Scientist: The surface to cover is a largely hydrophobic stretch of helices, with a few polar and charged side chains, on the cyanobacterial nitrate/nitrite transporter NrtS.

The target sequence is: MESVKEYLSSLTDSELRPTALRVALVVGSILFTINHGWALTQGQMSRDRWMAASMTYIVPYMVNVHGQYISRTRR

The starting minibinder, with three helices, is: SMAAFIEYLIILNEFEQSLEKRVMKKHHALMAKKAKEGKKLSDGEEFGDFLDVVLEEFLIVAEGAGDSPAEKQDEKNLAKLAALNPEVVAFL

This is the structural model for those sequences.
């Protein structure tokens, strides 16, 4: 429970945020294009697809923060 | 290296798609339950609930608390992503 709270606060940590954002934008844009690019150009973006698209950016952000968090706590 | 970056993208896509399936299923069930209860949510409130489900499902995997085969595979993939993370960050 306490490590979850520390992880949750790390999601907004100013030291981790610039790197996490950079990775999320680059990687998320690539995955968005692969997974949703065709649907976007065809006007076939449903509500569910937009929510999935948000995950395409959110998940890489969380994964990068997790990786940074693990690196900080590893000795 | 480009190879590490490509591997990262492949594993991340698998991880995201697996997590997405569970998140969307839970989100739709939650929205159906609230609609049956007569609750009406703004788009912002619905998205907030969606994000809560996303975080919840991610933390289950990050803590190693998952029981299903899909959750266990996600735990393995998250570990691989964490191991690749320093090299990918340096590549970008």
């Amino acid at each position: 429970m306490e490590s979850v709270k520390e992880y949750l606060s790390s999601l907004t940590d100013s030291e981790l945020r610039p790197t996490a954002l950079r990775v999320a934008l680059v990687v998320g844009s690539i995955l968005f294009t692969i997974n949703h690019g065709w649907a976007l150009t065809q006007g076939q973006m449903s509500r569910d697809r937009w929510m999935a698209a948000s995950m395409t950016y959110i998940v890489p952000y969380m994964v990068n923060v997790h990786g940074q968090y693990i690196s900080r706590t590893r000795r | 290296s480009m190879a590490a970056f490509i591997e990262y993208l492949i594993i991340l896509n698998e991880f995201e798609q697996s997590l997405e399936k569970r998140v969307m299923k839970k989100h739709h069930a939650l929205m159906a339950k609230k609609a049956k209860e007569g609750k009406k949510l703004s788009d912002g409130e619905e998205f907030g609930d969606f994000l809560d489900v996303v975080l919840e499902e991610f933390l289950i995997v990050a803590e190693g608390a998952g029981d299903s085969p899909a959750e266990k595979q996600d735990e393995k993939n998250l570990a691989k992503l964490a191991a690749l993370n320093p090299e990918v960050v340096a590549f970008l």

Colleague: All structures and outcomes here come from a prediction model, so real binding may differ. Each candidate is compared with the baseline, the best design so far. Residues are the binder's unless we assign them to the target.

Scientist: What comes of glutamate 20 to glutamine, phenylalanine 58 to tyrosine and glutamate 63 to threonine?

Colleague: Predicted affinity is about the same, so the baseline stays. On helix 2, Tyr58 adds hydrogen bonds to target Tyr7 and the target Met62 backbone, but gives up packing against target Val63 and His66, perhaps an even trade. Gln20 keeps its neighbours, and Thr63 has no lasting contact.

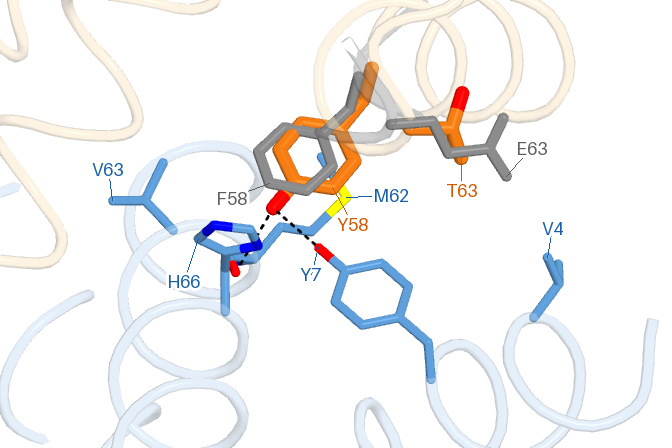
Phenylalanine 58 to tyrosine and glutamate 63 to threonine near target Val4, Tyr7 and Met62, with old side chains gray, new ones orange and target residues blue. Each close-up shows one of several predicted models, with close polar atoms joined by dashes; some don't hold up in repeat predictions, and the text doesn't count them.

Scientist: And leucine 9 to tyrosine, aspartate 43 to glutamate and asparagine 85 to glutamine?

Colleague: Predicted affinity is lower. Tyr9 shifts from target Val27 toward target Leu31 and Ile34. Glu43 loses the salt bridge to target Arg47, and Gln85 bonds to the backbone of target Asn64 instead of its side chain. Any of these could contribute.

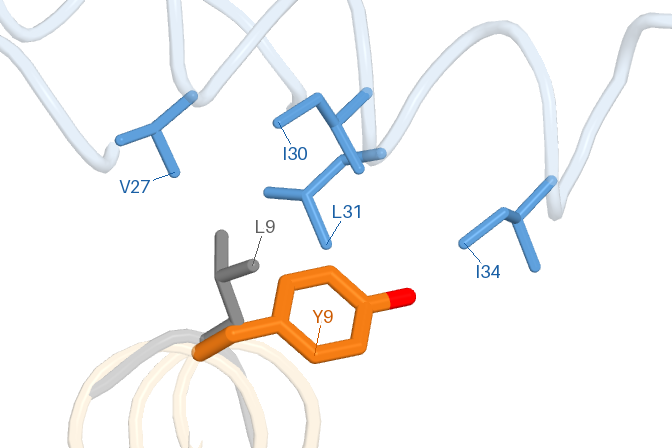
Leucine 9 to tyrosine, with target Val27, Ile30, Leu31 and Ile34.

Scientist: How about histidine 27 to isoleucine, phenylalanine 50 to threonine and valine 89 to glutamine?

Colleague: They leave predicted affinity essentially unchanged. Small Thr50 loses most of the ring's packing against target Met51 and Met55, while Gln89 gains a possibly compensating hydrogen bond to target Asn64. Ile27 still meets target Met51.

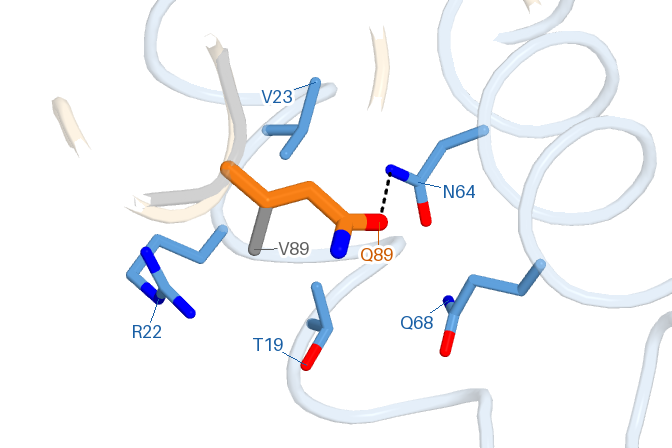
Valine 89 to glutamine, with target Thr19 and Asn64.

Scientist: Leucine 12 to phenylalanine, leucine 81 to tyrosine and valine 89 to isoleucine?

Colleague: This candidate has lower predicted affinity. Phe12 additionally reaches target Val59, Ile89 adds target Gln68, and Tyr81 stays against target Val63. The contacts don't explain the decline.

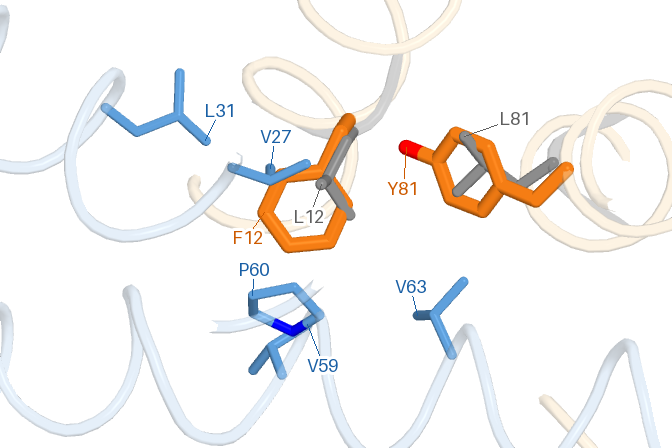
Leucine 12 to phenylalanine and leucine 81 to tyrosine, with target Val59, Pro60 and Val63.

Scientist: What about aspartate 43 to glutamate with alanine 82 to leucine?

Colleague: Predicted affinity holds level. On helix 3, Leu82 rests against target His66, which alanine only grazes, but Leu78 loses its own contact there. Glu43 again drops the salt bridge to target Arg47, so keeping a charge need not preserve a pairing.

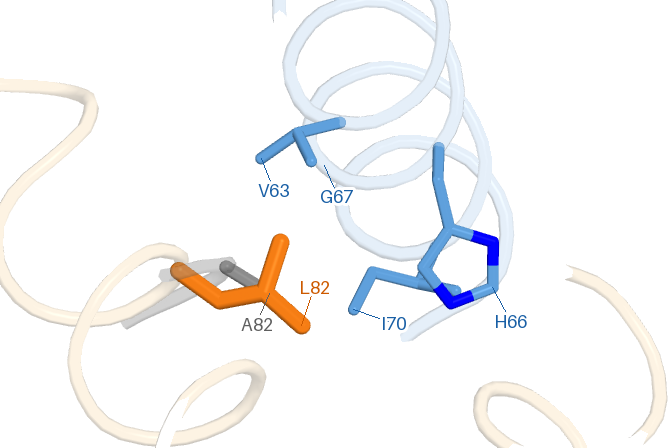
Alanine 82 to leucine, with target His66 and Gly67.

Scientist: Then leucine 59 to tyrosine, leucine 81 to phenylalanine and alanine 82 to glycine?

Colleague: There is no clear change in predicted affinity. Tyr59 keeps target Tyr7, adds target Val4 and hydrogen-bonds to target Ser3. Phe81 covers target Val63 as leucine does, while Gly82 has no stable contact.

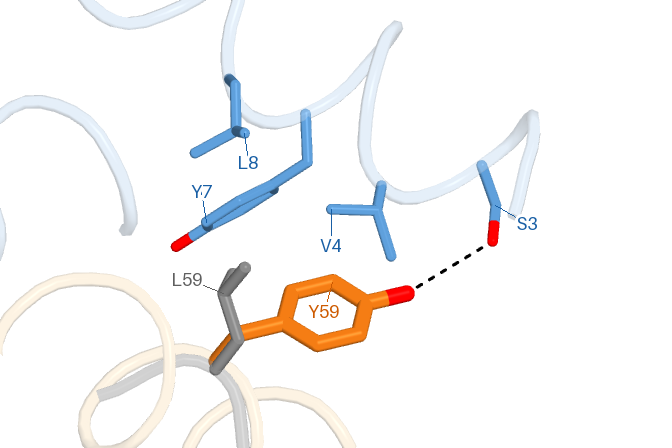
Leucine 59 to tyrosine, with target Ser3, Val4 and Tyr7.

Scientist: What do aspartate 43 to tyrosine, alanine 82 to asparagine and asparagine 85 to aspartate do?

Colleague: Predicted affinity is similar. Asn82 gains hydrogen bonds to target His66 and the target Val63 backbone, but Asp85 loses the bond to target Asn64. Tyr43 replaces the salt bridge to target Arg47 with packing. Gains and losses may cancel.

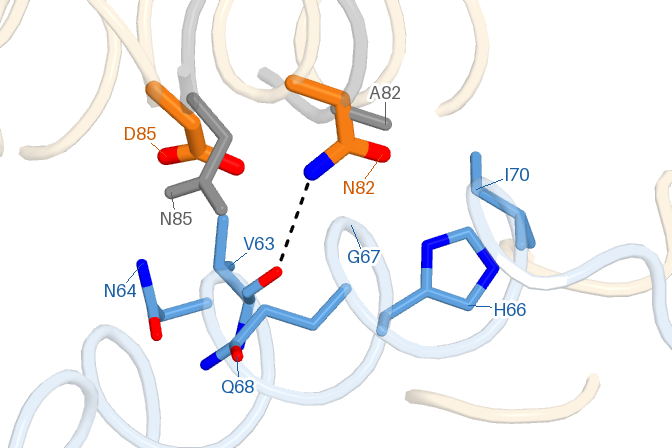
Alanine 82 to asparagine and asparagine 85 to aspartate, with target Val63, Asn64 and His66.

Scientist: And leucine 9 to isoleucine, valine 54 to tyrosine and leucine 78 to tyrosine?

Colleague: Together they give lower predicted affinity. Ile9 keeps its partners, Tyr54 adds target Ile58 and Val59, and Tyr78 hydrogen-bonds to target His66. However, Leu12 and Phe15 lose target Val63, and Phe58 loses target His66, suggesting that the new rings displace their neighbours.

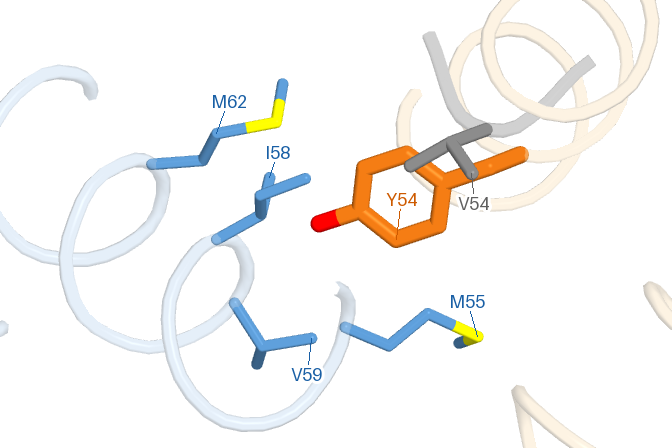
Valine 54 to tyrosine, with target Met55, Ile58, Val59 and Met62.

Scientist: Glutamate 20 to tyrosine, leucine 55 to isoleucine and valine 89 to isoleucine?

Colleague: Predicted affinity hardly moves, so the starting design remains the baseline. Tyr20 adds a hydrogen bond to the target Asp48 backbone, while the differently branched Ile55 only brushes target Leu8, where leucine packs. Ile89 stays on target Thr19.

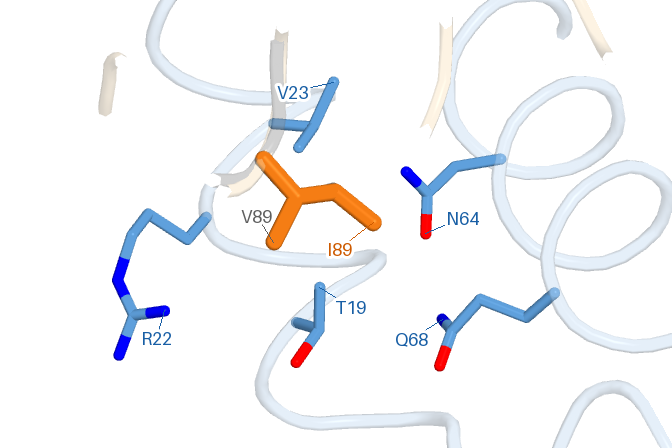
Valine 89 to isoleucine, with target Thr19 and Gln68.

Scientist: How about glutamate 16 to leucine with glutamate 63 to threonine?

Colleague: Predicted affinity is higher, and both substitutions enter the baseline. On helix 1, Glu16 packs only against target Val59, whereas Leu16 also reaches target Met55 and Thr56. Leucine plausibly suits this mostly nonpolar patch because burying a charge is costly. Thr63 loses a glancing contact with target Val4, though neither substitution is tested alone.

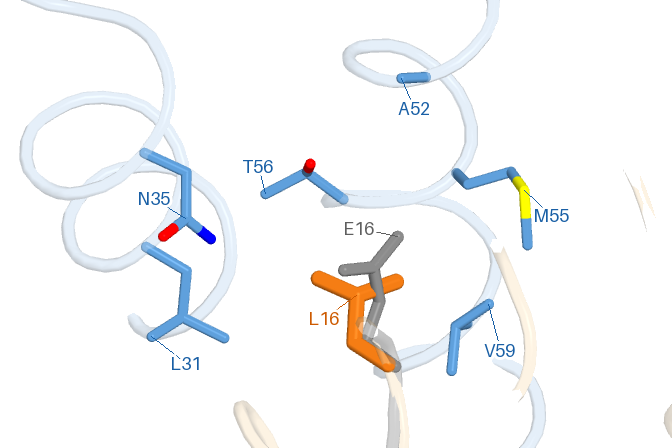
Glutamate 16 to leucine, with target Met55, Thr56 and Val59.

Scientist: What follows from asparagine 13 to glutamine and histidine 27 to phenylalanine?

Colleague: Predicted affinity roughly matches the new baseline. Gln13 preserves the hydrogen bond to target Asn35 but leaves target Leu31. Phe27 lies against target Met51, as histidine does.

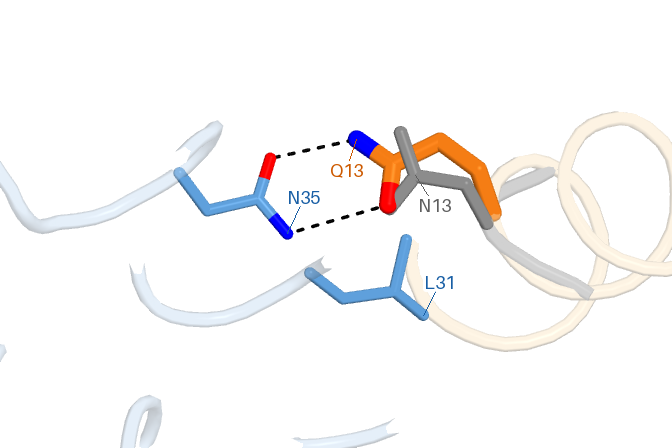
Asparagine 13 to glutamine, with target Leu31 and Asn35.

Scientist: And asparagine 13 to tyrosine, phenylalanine 50 to glutamate and leucine 81 to isoleucine?

Colleague: Here predicted affinity is lower. Glu50 hydrogen-bonds to target Ser54 but loses target Met55, and its charge may sit poorly beside target Met51. Tyr13 and Ile81 retain their old partners, yet Phe5 and Leu12 lose target Val27, another possible cost.

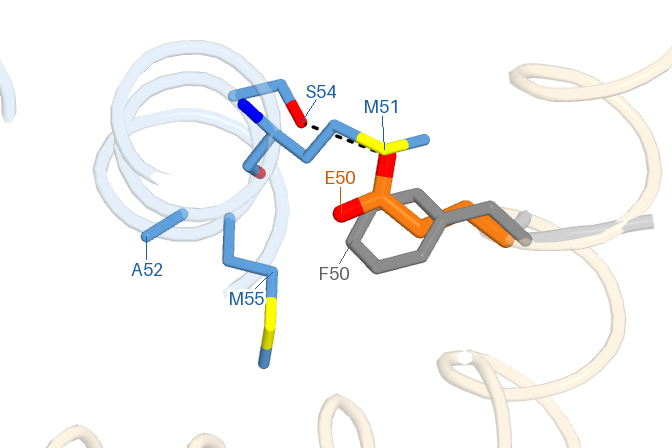
Phenylalanine 50 to glutamate, with target Met51, Ser54 and Met55.

Scientist: Alanine 3 to proline, glutamate 20 to glutamine and phenylalanine 58 to tyrosine?

Colleague: This candidate has higher predicted affinity and becomes the baseline. Tyr58 trades packing against target Val63 for a hydrogen bond to the target Met62 backbone. Gln20 sheds a charge while staying on target Ala52 and Met55, and Pro3 makes no lasting contact. The same glutamine and tyrosine bring no gain in the first candidate, which lacks Leu16 and Pro3, so either the context or the proline may matter.

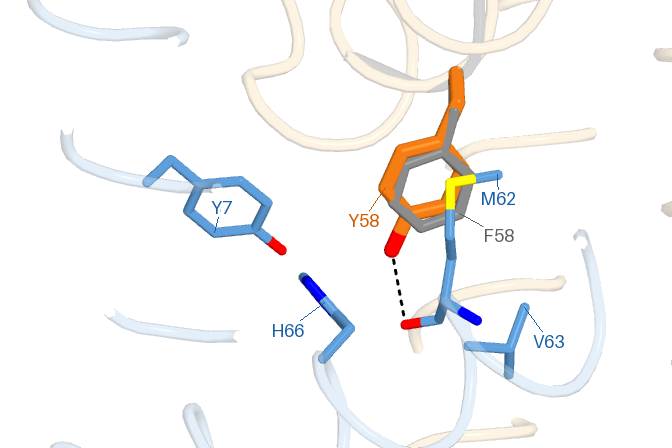
Phenylalanine 58 to tyrosine, with target Tyr7, Met62 and Val63.

Scientist: What about histidine 27 to phenylalanine with glutamate 87 to aspartate?

Colleague: Predicted affinity stays about level. Either ring at position 27 meets target Met51, and neither acid at position 87 engages the target steadily.

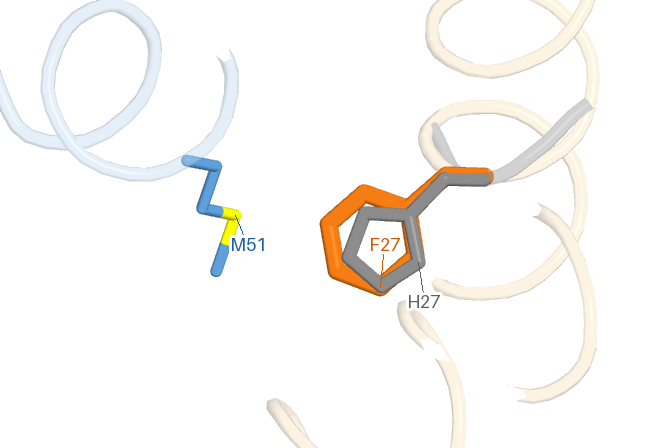
Histidine 27 to phenylalanine, with target Met51.

Scientist: And isoleucine 6 to proline, histidine 27 to phenylalanine and glutamate 46 to isoleucine?

Colleague: Predicted affinity is higher, and all three are carried forward. Ile46 gives up a salt bridge to target Arg47 and only skims that residue and target Met51. Position 6 stays off the interface, and Phe27 keeps target Met51. Since Phe27 appears in two neutral candidates, the other substitutions or the combination may be responsible, but the contacts don't show why.

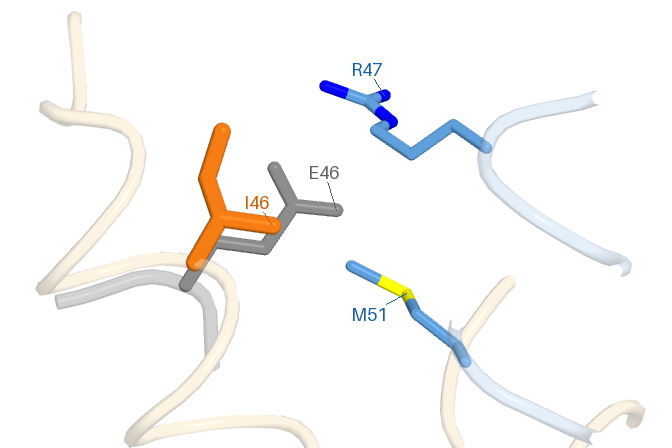
Glutamate 46 to isoleucine, with target Arg47 and Met51.

Scientist: How do leucine 16 to tyrosine, glutamine 17 to methionine and threonine 63 to valine fare?

Colleague: They make little difference to predicted affinity. Tyr16 keeps target Met55 and Thr56 and loses target Val59, but hydrogen-bonds to target His36 and the target Ala52 backbone, which may compensate. Met17 and Val63 remain at the fringe.

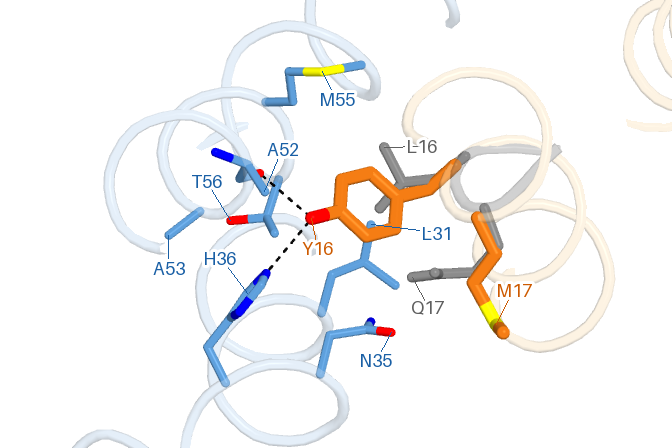
Leucine 16 to tyrosine and glutamine 17 to methionine, with target Asn35, His36, Ala52 and Met55.

Scientist: Phenylalanine 5 to tyrosine, glutamine 20 to histidine and leucine 81 to methionine?

Colleague: The result is lower predicted affinity. Tyr5 loosens the packing against target Val27 and Ile30, perhaps because its hydroxyl is ill suited to that greasy surface. His20 and Met81 keep their partners but could share the blame.

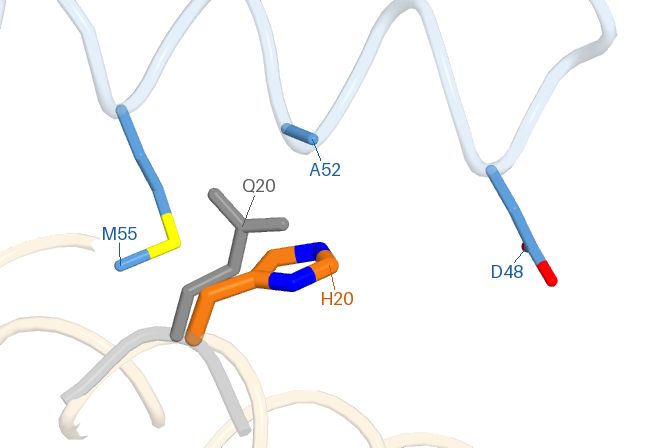
Glutamine 20 to histidine, with target Asp48, Ala52 and Met55.

Scientist: What happens with leucine 16 to phenylalanine and leucine 59 to arginine?

Colleague: Predicted affinity is far lower. Phe16 touches the same residues as leucine, whereas Arg59 abandons target Tyr7 and Leu8 and merely grazes target Val4. A charge replacing hydrophobic packing is a plausible cause, although an effect of the ring can't be excluded.

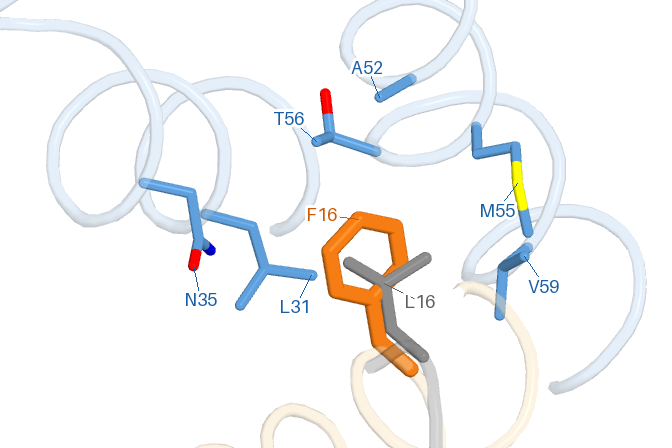
Leucine 16 to phenylalanine, with target Met55, Thr56 and Val59.

Scientist: And leucine 55 to alanine with alanine 82 to glycine?

Colleague: Predicted affinity comes out lower. Ala55 no longer reaches target Leu8, Gly82 loses target Ile70, and Ala62 leaves target Tyr7. Lost packing is the likely reason, and Gly82's presence in an earlier neutral candidate points tentatively to position 55.

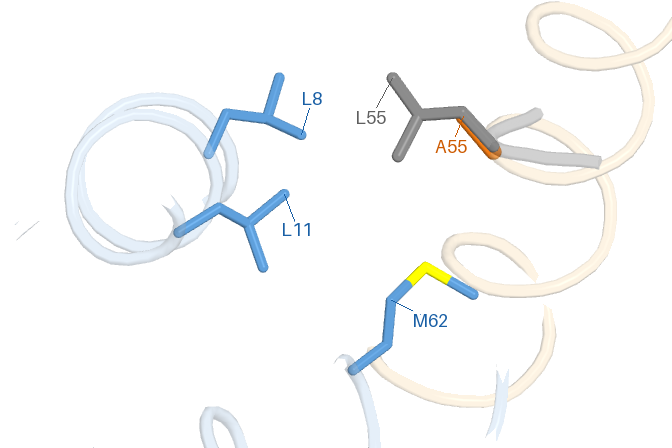
Leucine 55 to alanine, with target Leu8, Leu11 and Met62.

Scientist: Which design is best overall?

Colleague: The current baseline, carrying Pro3, Pro6, Leu16, Gln20, Phe27, Ile46, Tyr58 and Thr63. Its predicted affinity is far higher than the starting design's, and its interface is modelled with confidence.

Its sequence is: SMPAFPEYLIILNEFLQSLQKRVMKKFHALMAKKAKEGKKLSDGEIFGDFLDVVLEEYLIVATGAGDSPAEKQDEKNLAKLAALNPEVVAFL

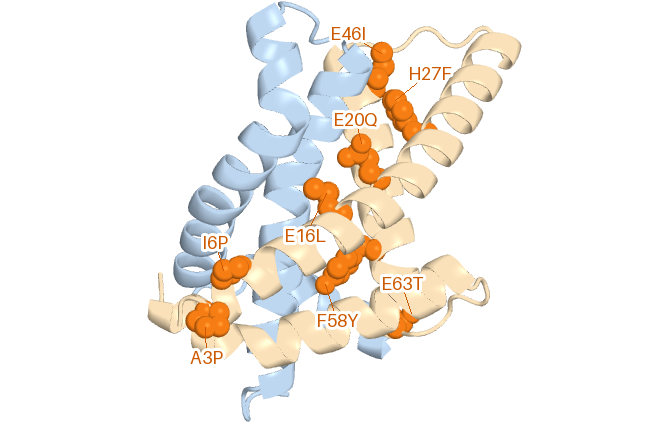
The whole final complex, with the target pale blue, the binder pale orange and side chains that differ from the start as orange spheres.

Scientist: So what does this target want from a binder?

Colleague: The predictions favor a broad hydrophobic face. On helix 1, Phe5 and Leu9 cover target Val27 and Ile30, while Leu12, Phe15 and Leu16 cover the region around target Val59. Uncharged residues appear to suit positions 16 and 20. On helix 2, Phe50 and Val54 meet target Met55, and leucines at 55 and 59 cover target Leu8. On helix 3, Leu78 and Leu81 meet target Val63. Polar groups fit where they have partners: Asn13 with target Asn35, His28 with target Asp48, Tyr58 with target Tyr7 and the target Met62 backbone, and Asn85 with target Asn64.

The predictions disfavor candidates with glutamate at 50 or arginine at 59, alanine at 55, tyrosine at 5, or new rings at 9, 12, 54 and 78. Those warnings come from combined substitutions, so each is tentative. Extra hydrogen bonds often bring no predicted gain, and the salt bridges to target Arg47 appear dispensable.